# Reading the interface between a minibinder and YceD

The target is the large ribosomal RNA subunit accumulation protein YceD from Gammaproteobacteria.

Target sequence: MSNGLIPDYIEPYKLADRNITYKGSITLADLPRLHEALATDEVSIDVEVVFKRGEQKQALMSIMLDAKVCLVCQRCLDIMTFCTAGTYHYMFMADEKEEVLLPEGYDALELGVKDPFDLKVLIEDELLLALPIIPIHELNECQQLVKLDEPEPIETEVKRSNPFSVLAQLKRDPKA

Starting minibinder: YSIEEMIEELEKLAKKYGKDSEIYKQFLQKFKIIMKGEGGDGKFSDKFRYKRLFKHLKKEIEEAALDD

Structure prediction before any mutation:
Amino acid sequence: MSNGLIPDYIEPYKLADRNITYKGSITLADLPRLHEALATDEVSIDVEVVFKRGEQKQALMSIMLDAKVCLVCQRCLDIMTFCTAGTYHYMFMADEKEEVLLPEGYDALELGVKDPFDLKVLIEDELLLALPIIPIHELNECQQLVKLDEPEPIETEVKRSNPFSVLAQLKRDPKA
Amino acid sequence: YSIEEMIEELEKLAKKYGKDSEIYKQFLQKFKIIMKGEGGDGKFSDKFRYKRLFKHLKKEIEEAALDD
């Protein structure tokens, strides 16, 4: 069992020197922007973070995310479970000139001058990016028992899903 | 990319799809939510956050809009 604690702030170069691994879960209390985007508090977010030095001494970090969250389906207006899993690779750099060392498949992270790195903000960014713009069940998973002409009462009331709900209307009734 | 260059690319997307289009409005809301993160002010380069957000959001919007 991992120790279950993912740190807020880290010193990436020191962790890379030591080949540190963190493994655990994160709660929505640590991820306020993601919380705002979800339909419910029922989530699981499992994370593994690996630090190492690359062959050219780069400070590398890999994040493995496995998340299950709840969104509002824009077709049937019921709660849907959305699962996402991914592995993300980063190289820390102090200066843009170090970008020449960037391995394929890695994204460069330029560190700020004075502050430690905020790991949970990065994880939150990745989870937010993974959410679909228009969350919709697979077609055969919607319950057609709801007789509403879809998103009638939901057009502005569920603010957490609001950025995405209007697009479902456009896709259902496209002109071109 | 500099931050200014990424803002210019977002403005080009607005011209391409129209500021009144629903896809552009949904893009801006997602962008706004992502950029509310308080850990980006000097804690790691805002440049990285803009680059990553811009790349992913642009791709997502182009895939959602161009075929429909």
């Amino acid at each position: 069992m991992s120790n279950g604690l993912i740190p807020d702030y880290i010193e990436p170069y020191k962790l890379a020197d030591r080949n540190i691994t963190y493994k655990g879960s994160i709660t929505l209390a640590d991820l306020p922007r993601l919380h705002e985007a979800l339909a419910t508090d029922e989530v699981s977010i499992d994370v593994e973070v690996v630090f190492k030095r690359g062959e050219q001494k780069q400070a590398l970090m890999s994040i493995m995310l496995d998340a299950k969250v709840c969104l509002v389906c824009q077709r049937c207006l019921d709660i849907m479970t959305f699962c996402t899993a991914g592995t993300y690779h980063y190289m820390f750099m102090a200066d843009e000139k170090e970008e020449v060392l960037l391995p394929e498949g890695y994204d460069a992270l330029e560190l700020g001058v004075k502050d430690p790195f905020d790991l949970k903000v990065l994880i939150e960014d990745e989870l937010l990016l993974a959410l679909p713009i228009i969350p919709i069940h697979e077609l055969n998973e919607c319950q057609q028992l709801v007789k509403l002409d879809e998103p009638e009462p939901i057009e502005t009331e569920v603010k957490r899903s609001n950025p995405f709900s209007v697009l479902a209307q456009l896709k259902r009734d496209p002109k071109a | 990319y500099s931050i200014e260059e990424m803002i210019e690319e977002l403005e080009k997307l607005a011209k391409k799809y129209g500021k009144d289009s629903e896809i552009y409005k949904q893009f801006l809301q997602k962008f706004k939510i992502i950029m509310k993160g308080e850990g980006g002010d000097g804690k790691f380069s805002d440049k990285f956050r803009y680059k990553r957000l811009f790349k992913h959001l642009k791709k997502e919007i182009e895939e959602a809009a161009l075929d429909d």

Every structure and binding outcome here comes from computation, and none from experiment.

## Helix 2 and the following loop

The first mutant combines K30F and K51R. Binder K30, in helix 2, hydrogen-bonds to the backbone of target L128, L129 and L131, while K51 in helix 3 has no stable partner. Predicted affinity decreases sharply, so the starting design remains the current lead. The mutant cannot be placed reliably, plausibly because phenylalanine cannot donate lysine's hydrogen bonds.

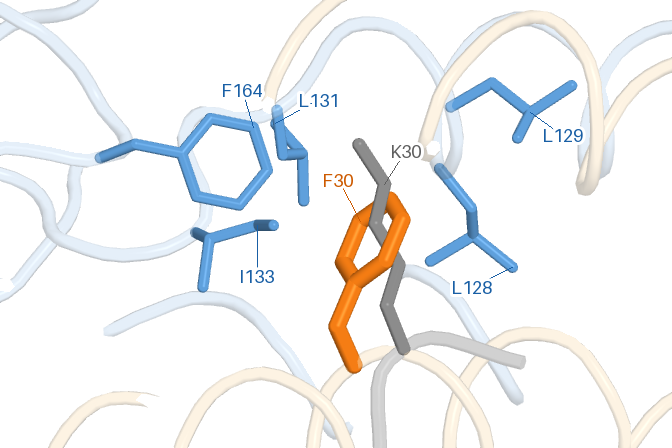
K30F near target L128, L129 and L131, with the old side chain gray, the new one orange and target residues blue. Throughout, dashed lines are the polar contacts of just the one model drawn; the text follows the consensus of the predictions, so the two can differ.

Next come Q26M and I34L. Binder Q26 rests on target I133, and I34 lies against target L128 and L129. Computed binding is essentially unchanged, and neither mutation is kept. In a shifted pose, M26 meets target Q74 and I134, while L34 preserves its isomer's contacts.

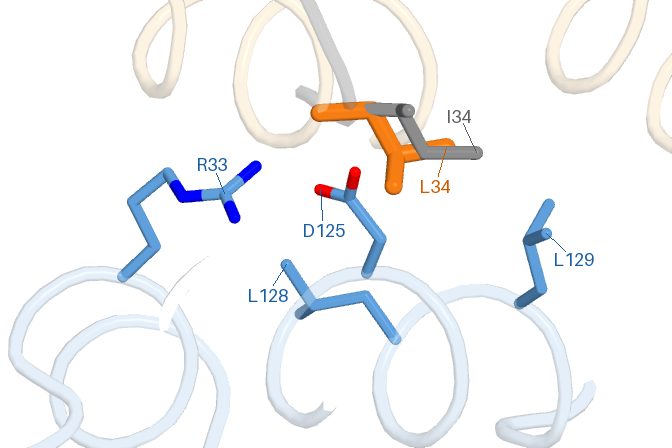
I34L beside target R33, D125, L128 and L129.

Q26N shortens the same glutamine, and F44L removes a loop ring that touches target F117 and V121. The pair is expected to enhance affinity and enters the current lead. N26 stays on target I133, L44 has no consistent partner, and binder L53 reaches target D125 as the pose shifts. These contacts do not clearly explain the gain.

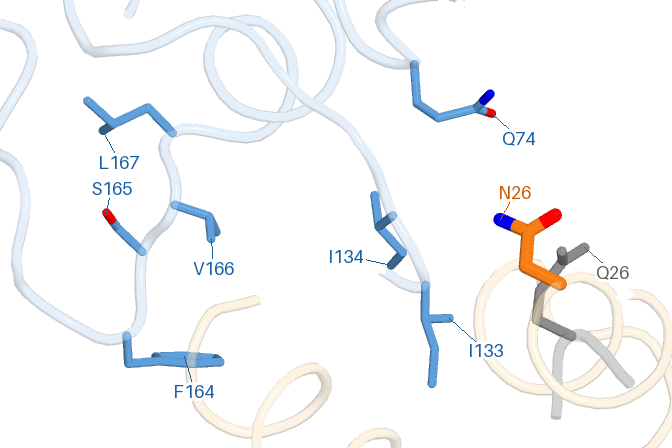
Q26N with target Q74, I133 and I134.

## Helices 2 and 3 around target L129

D46E lengthens an acid close to the like-charged target E110, and L57A trims a leucine lying on target L129. Computed binding goes down, so both are dropped. E46 makes no lasting contact and A57 only grazes target I133, suggesting a cost from lost hydrophobic packing.

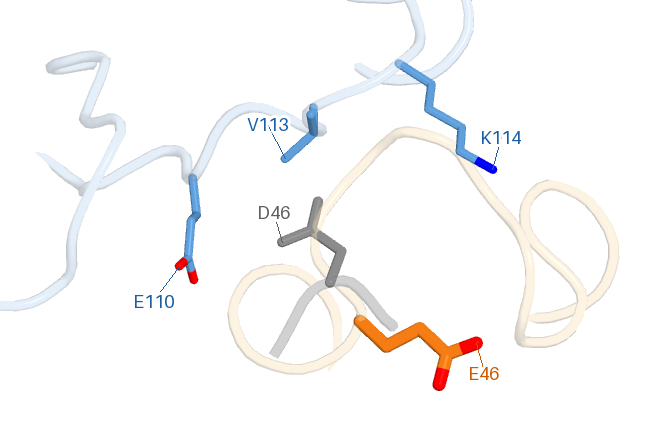
D46E near target E110, V113 and K114.

I34L returns, now with R52K and A64I. Binder I34 touches target L128 and L129, R52 forms salt bridges with target D107 and E126, and A64 has no stable partner. Predicted affinity increases, and all three carry forward. K52 keeps the bridge to target E126, I64 reaches target I133, and binder N26 hydrogen-bonds to that residue's backbone. Better coverage there may help, though no mutation can take sole credit.

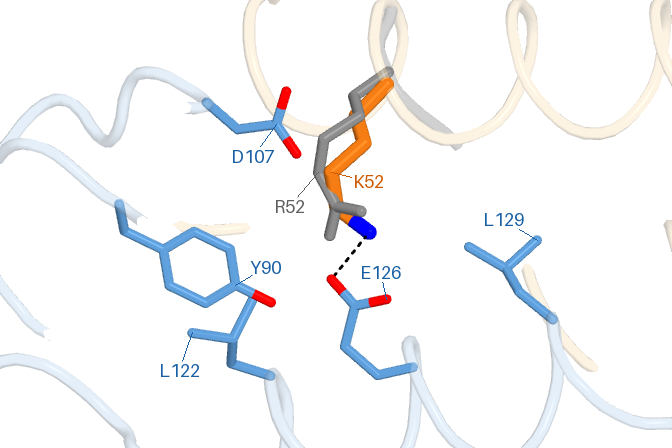
R52K among target Y90, D107 and E126.

K30Y replaces the lysine bonded to the backbone of target L129 and L131, while L34I restores isoleucine beside target L128. The mutant is expected to reduce affinity greatly and is discarded. No reliable pose emerges. Since the two isomers make similar contacts at position 34, tyrosine is the likelier cause.

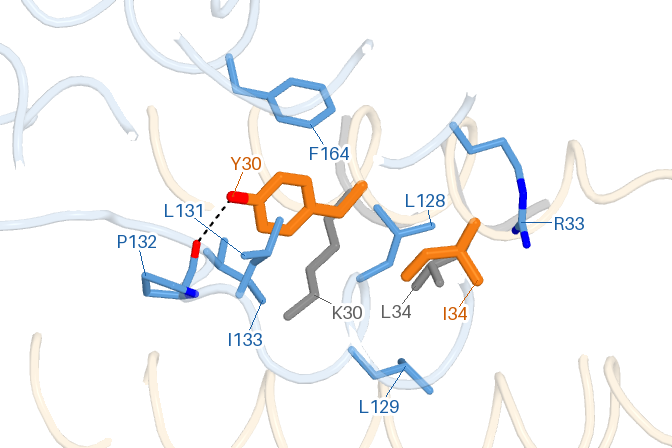
K30Y and L34I with target R33, L128, L129 and L131.

## The surfaces around target R33, A108 and F117

I33L reshapes a side chain touching target R33, E36, A37 and L128. Alongside it, F48Y adds a hydroxyl to a ring against target M93, A108 and E110. Computed binding goes up, making this mutant the current lead. L33 adds a backbone hydrogen bond to target R33, and Y48 hydrogen-bonds to target E99. Tyrosine may suit this mixed surface by offering both a ring and a polar tip.

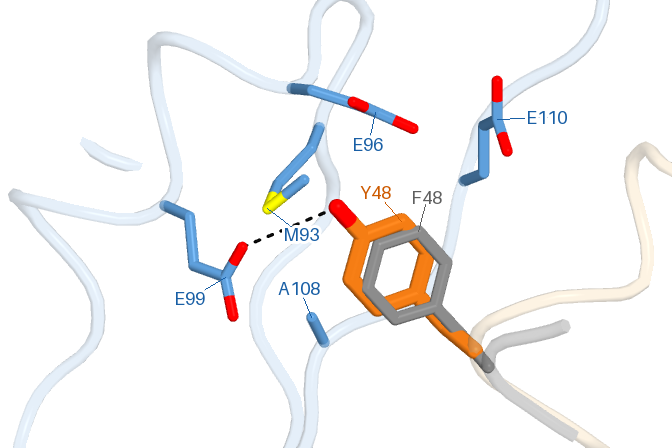
F48Y beside target M93, E96, E99 and E110.

D41Y and K43E alter the binder loop, where D41 sits near the like-charged target D115 and K43 brushes it. Predicted affinity decreases, and the current lead stands. Y41 gains contacts with target F117, V121, L122 and D125, but binder K30 loses packing and binder K51 loses its salt bridge to target E99. Losses elsewhere may outweigh the local gain.

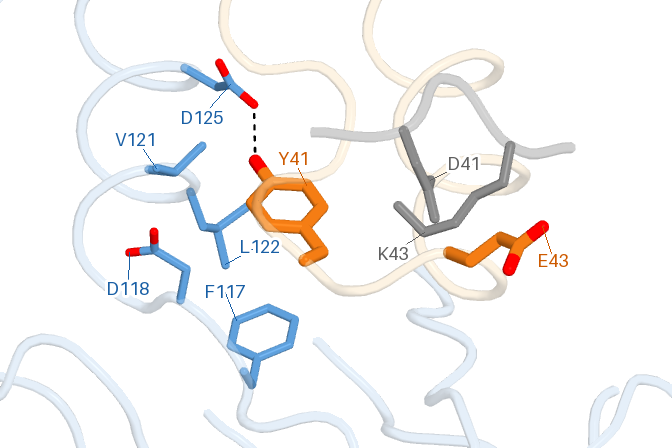
D41Y and K43E near target F117, V121 and D125, with the old binder laid onto the new pose.

## The target segment from L128 to I134

K30F is now combined with K43R and D68E. Binder K30 bonds to the target backbone, K43 skims target D115, and D68 has no stable partner. Computed binding goes down steeply, so none is retained. F30 lies against target L131, P132 and I133, and R43 reaches target V121. Nonpolar contact seems a poor substitute for lysine's hydrogen bonds.

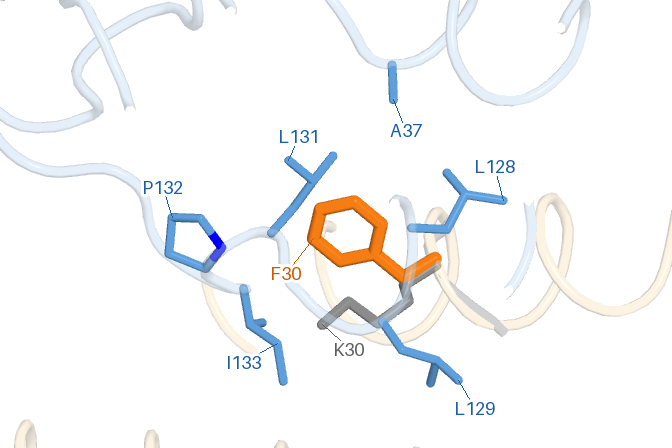
K30F against target L131, P132 and I133.

Another mutant carries E22R, F27Y and L57E. Binder E22 grazes target Q74 and I134, F27 touches target I133, and L57 rests on target L129. A large decrease in predicted affinity rules it out. The binder adopts a different pose, with R22 bonding to the backbone of target Q74 and E152, Y27 still on target I133, and E57 disengaged. The cost of burying a charge against leucine may drive the move.

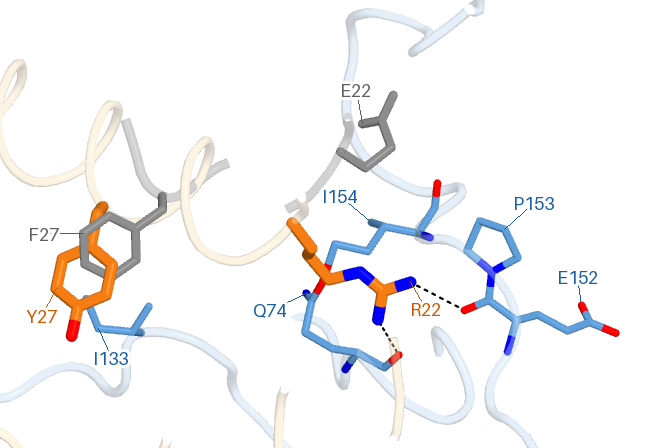
E22R and F27Y near target Q74, I133 and E152, with the old binder overlaid on the new pose.

K30Y removes the backbone-binding lysine, while E60K replaces a glutamate lying on target I133. Together they are expected to reduce affinity severely, leaving the current lead in place. Y30 bonds to the backbone of target P132, and K60 takes over the bonds to target L129 and L131. Supplying an amine from helix 3 apparently cannot compensate for a ring at position 30.

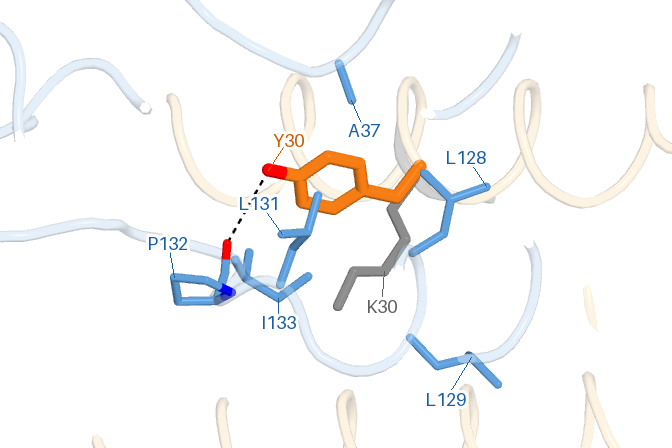
K30Y beside target L129, L131, P132 and I133.

## Helix 3 and the interface rim

S21E changes a loop residue with no stable partner, and K52S shortens a lysine that touches target Y90 and D107 and pairs with target E126. Predicted affinity decreases greatly, and the mutant is set aside. E21 remains unengaged, while S52 scarcely reaches target D107. Serine probably lacks both the length and the charge for this acidic patch.

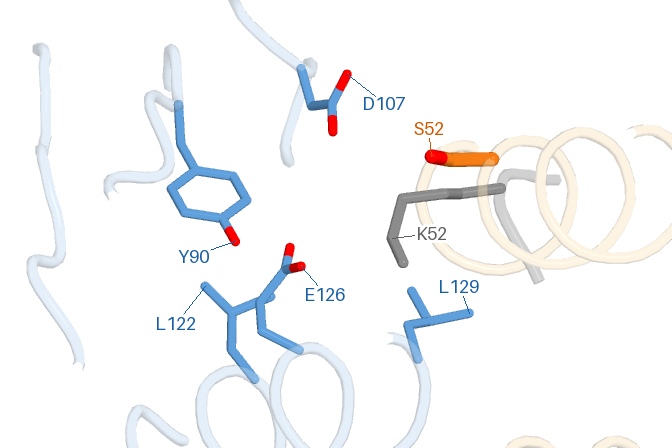
K52S among target Y90, D107 and E126.

Y17M alters a helix 1 residue without lasting target contact, and L57D replaces the leucine on target L129. Computed binding falls far below that of the current lead. D57 ends up by target I133, and binder K47 and Y48 lose contact with target E96. Once more, an acid appears ill suited to this nonpolar site.

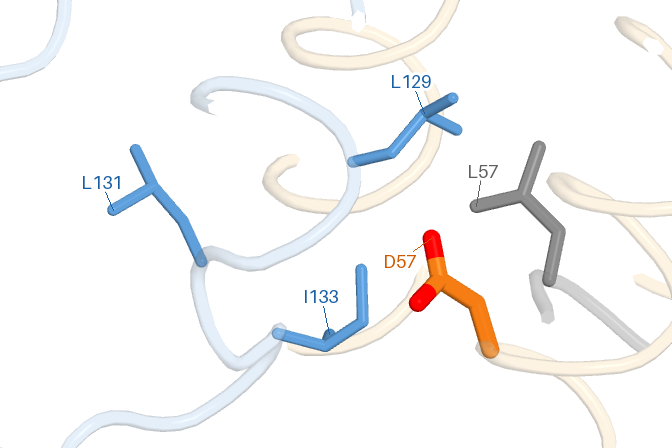
L57D near target L129, L131 and I133, with the old binder superimposed on the new pose.

K36H replaces a lysine that touches target R33 and pairs with target E36, while S45K replaces a serine grazing target E110. Predicted affinity holds about level, and the current lead is retained. H36 keeps the packing without the salt bridge, and K45 remains marginal, so that bridge may contribute little.

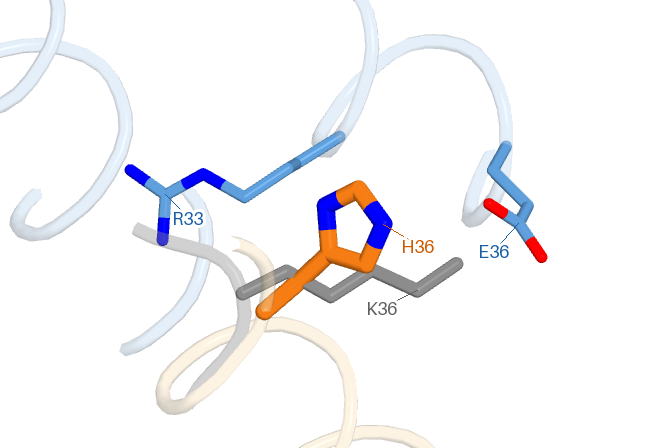
K36H with target R33 and E36.

K16H changes an unengaged helix 1 residue, and E60Y enlarges the side chain on target I133. This combination is expected to reduce affinity and is not kept. Y60 also reaches target I134, but the pose shifts and binder F27, K30 and L33 lose packing. The ring may be displacing helix 2.

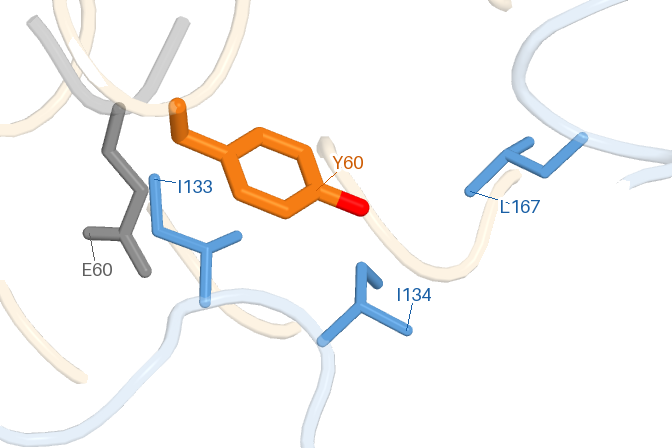
E60Y near target I133, I134 and L167, with the old binder laid onto the new pose.

K16L revisits that helix 1 site, while K52I replaces the partner of target E126. Computed binding goes down, so the current lead stays. I52 still touches target Y90 and D107 but cannot form a salt bridge. Retained packing could explain why the loss is smaller than in the serine mutant, although the accompanying mutations differ.

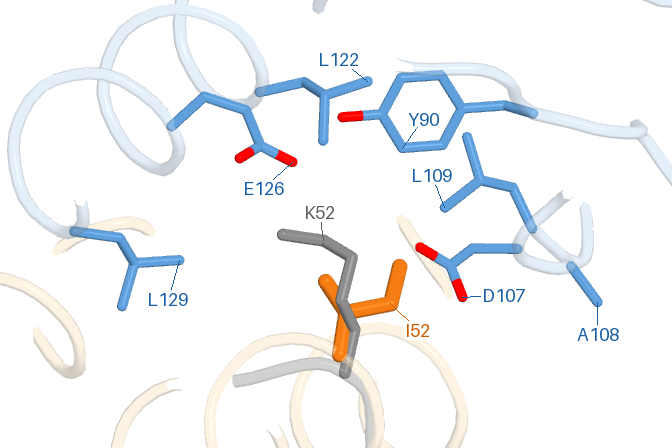
K52I beside target Y90, D107 and E126.

K36F and H56F introduce phenylalanines where K36 engages target R33 and E36, and where H56 leans on target L129. Predicted affinity increases, and both join the current lead. F36 has no consistent partner, whereas F56 spans target L129 and I133. In the shifted pose, binder K43 bonds with target Y9 and D118, though binder K30 loses its hold on target L129. A nonpolar ring plausibly suits this hydrophobic patch, but the two mutations' effects cannot be separated.

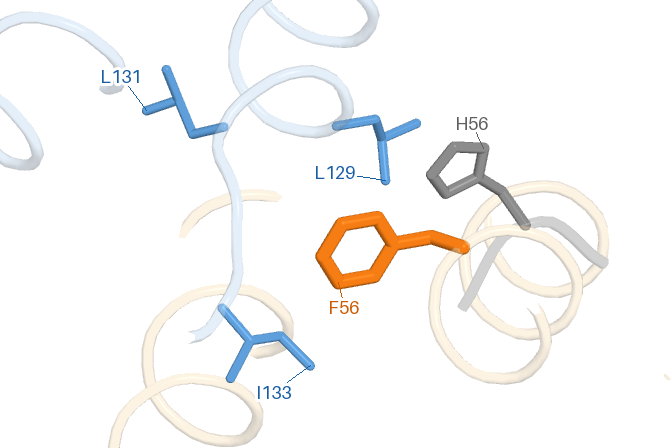
H56F against target L129, L131 and I133.

## The loop between helices 2 and 3

G40K and S45V replace a glycine brushing target R33 and V121 and a serine grazing target E110. Computed binding goes down sharply, and both are rejected. K40 pairs with target D30, V45 is unengaged, and binder K43 loses target Y9, D118 and V121. The loop may need glycine's flexibility to hold these contacts.

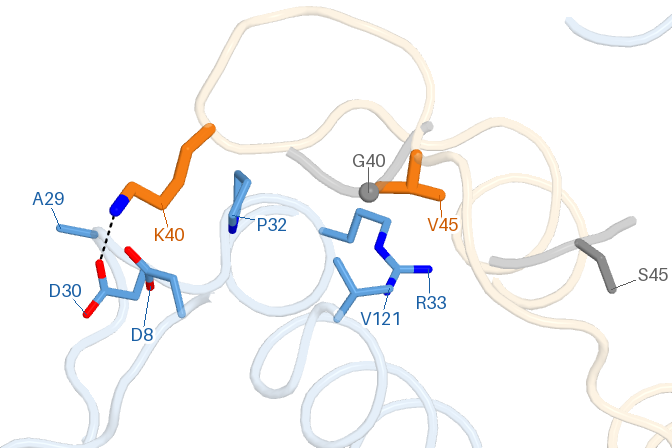
G40K and S45V near target D30, R33 and V121, with the old binder overlaid on the new pose.

## The whole interface

The best design carries Q26N, I33L, I34L, K36F, F44L, F48Y, R52K, H56F and A64I. Its predicted affinity is far above the starting design's, and its interface is modelled confidently.

Final sequence: YSIEEMIEELEKLAKKYGKDSEIYKNFLQKFKLLMFGEGGDGKLSDKYRYKKLFKFLKKEIEEIALDD

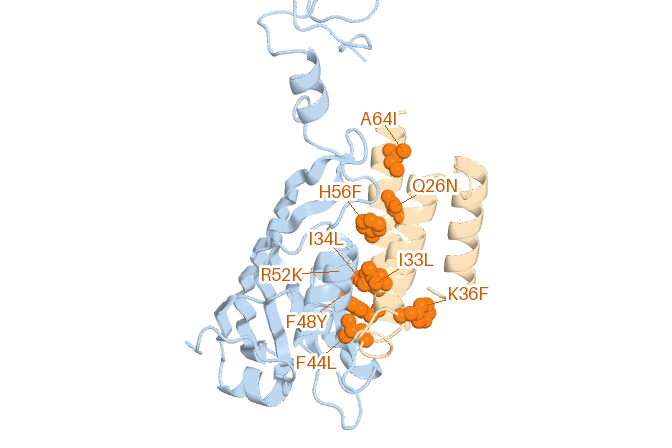
The final complex, with the target pale blue, the binder pale orange and side chains that differ from the start as orange spheres.

The predictions favor lysine at binder position 30, bonded to the backbone of target L128 and L131, with nonpolar packing nearby. Binder L34 and F56 cover target L129, L33 meets target A37, and L44 now sits on target F117, V121 and L122. Binder F27 touches target I133, whose backbone bonds with the binder's polar N26 and E60.

They also favor positive side chains facing the target's acids: binder K52 with target D107 and E126, R49 with target D125, and K43 with target D118. Binder Y48 supplies a ring against target Y90 and L109 and, in the final pose, a hydrogen bond to target E126.

The predictions disfavor aromatics at binder position 30, acids or alanine at 57, and uncharged residues at 52. More tentatively, they favor keeping G40 and E60. Because every mutant combines mutations, each preference remains an inference.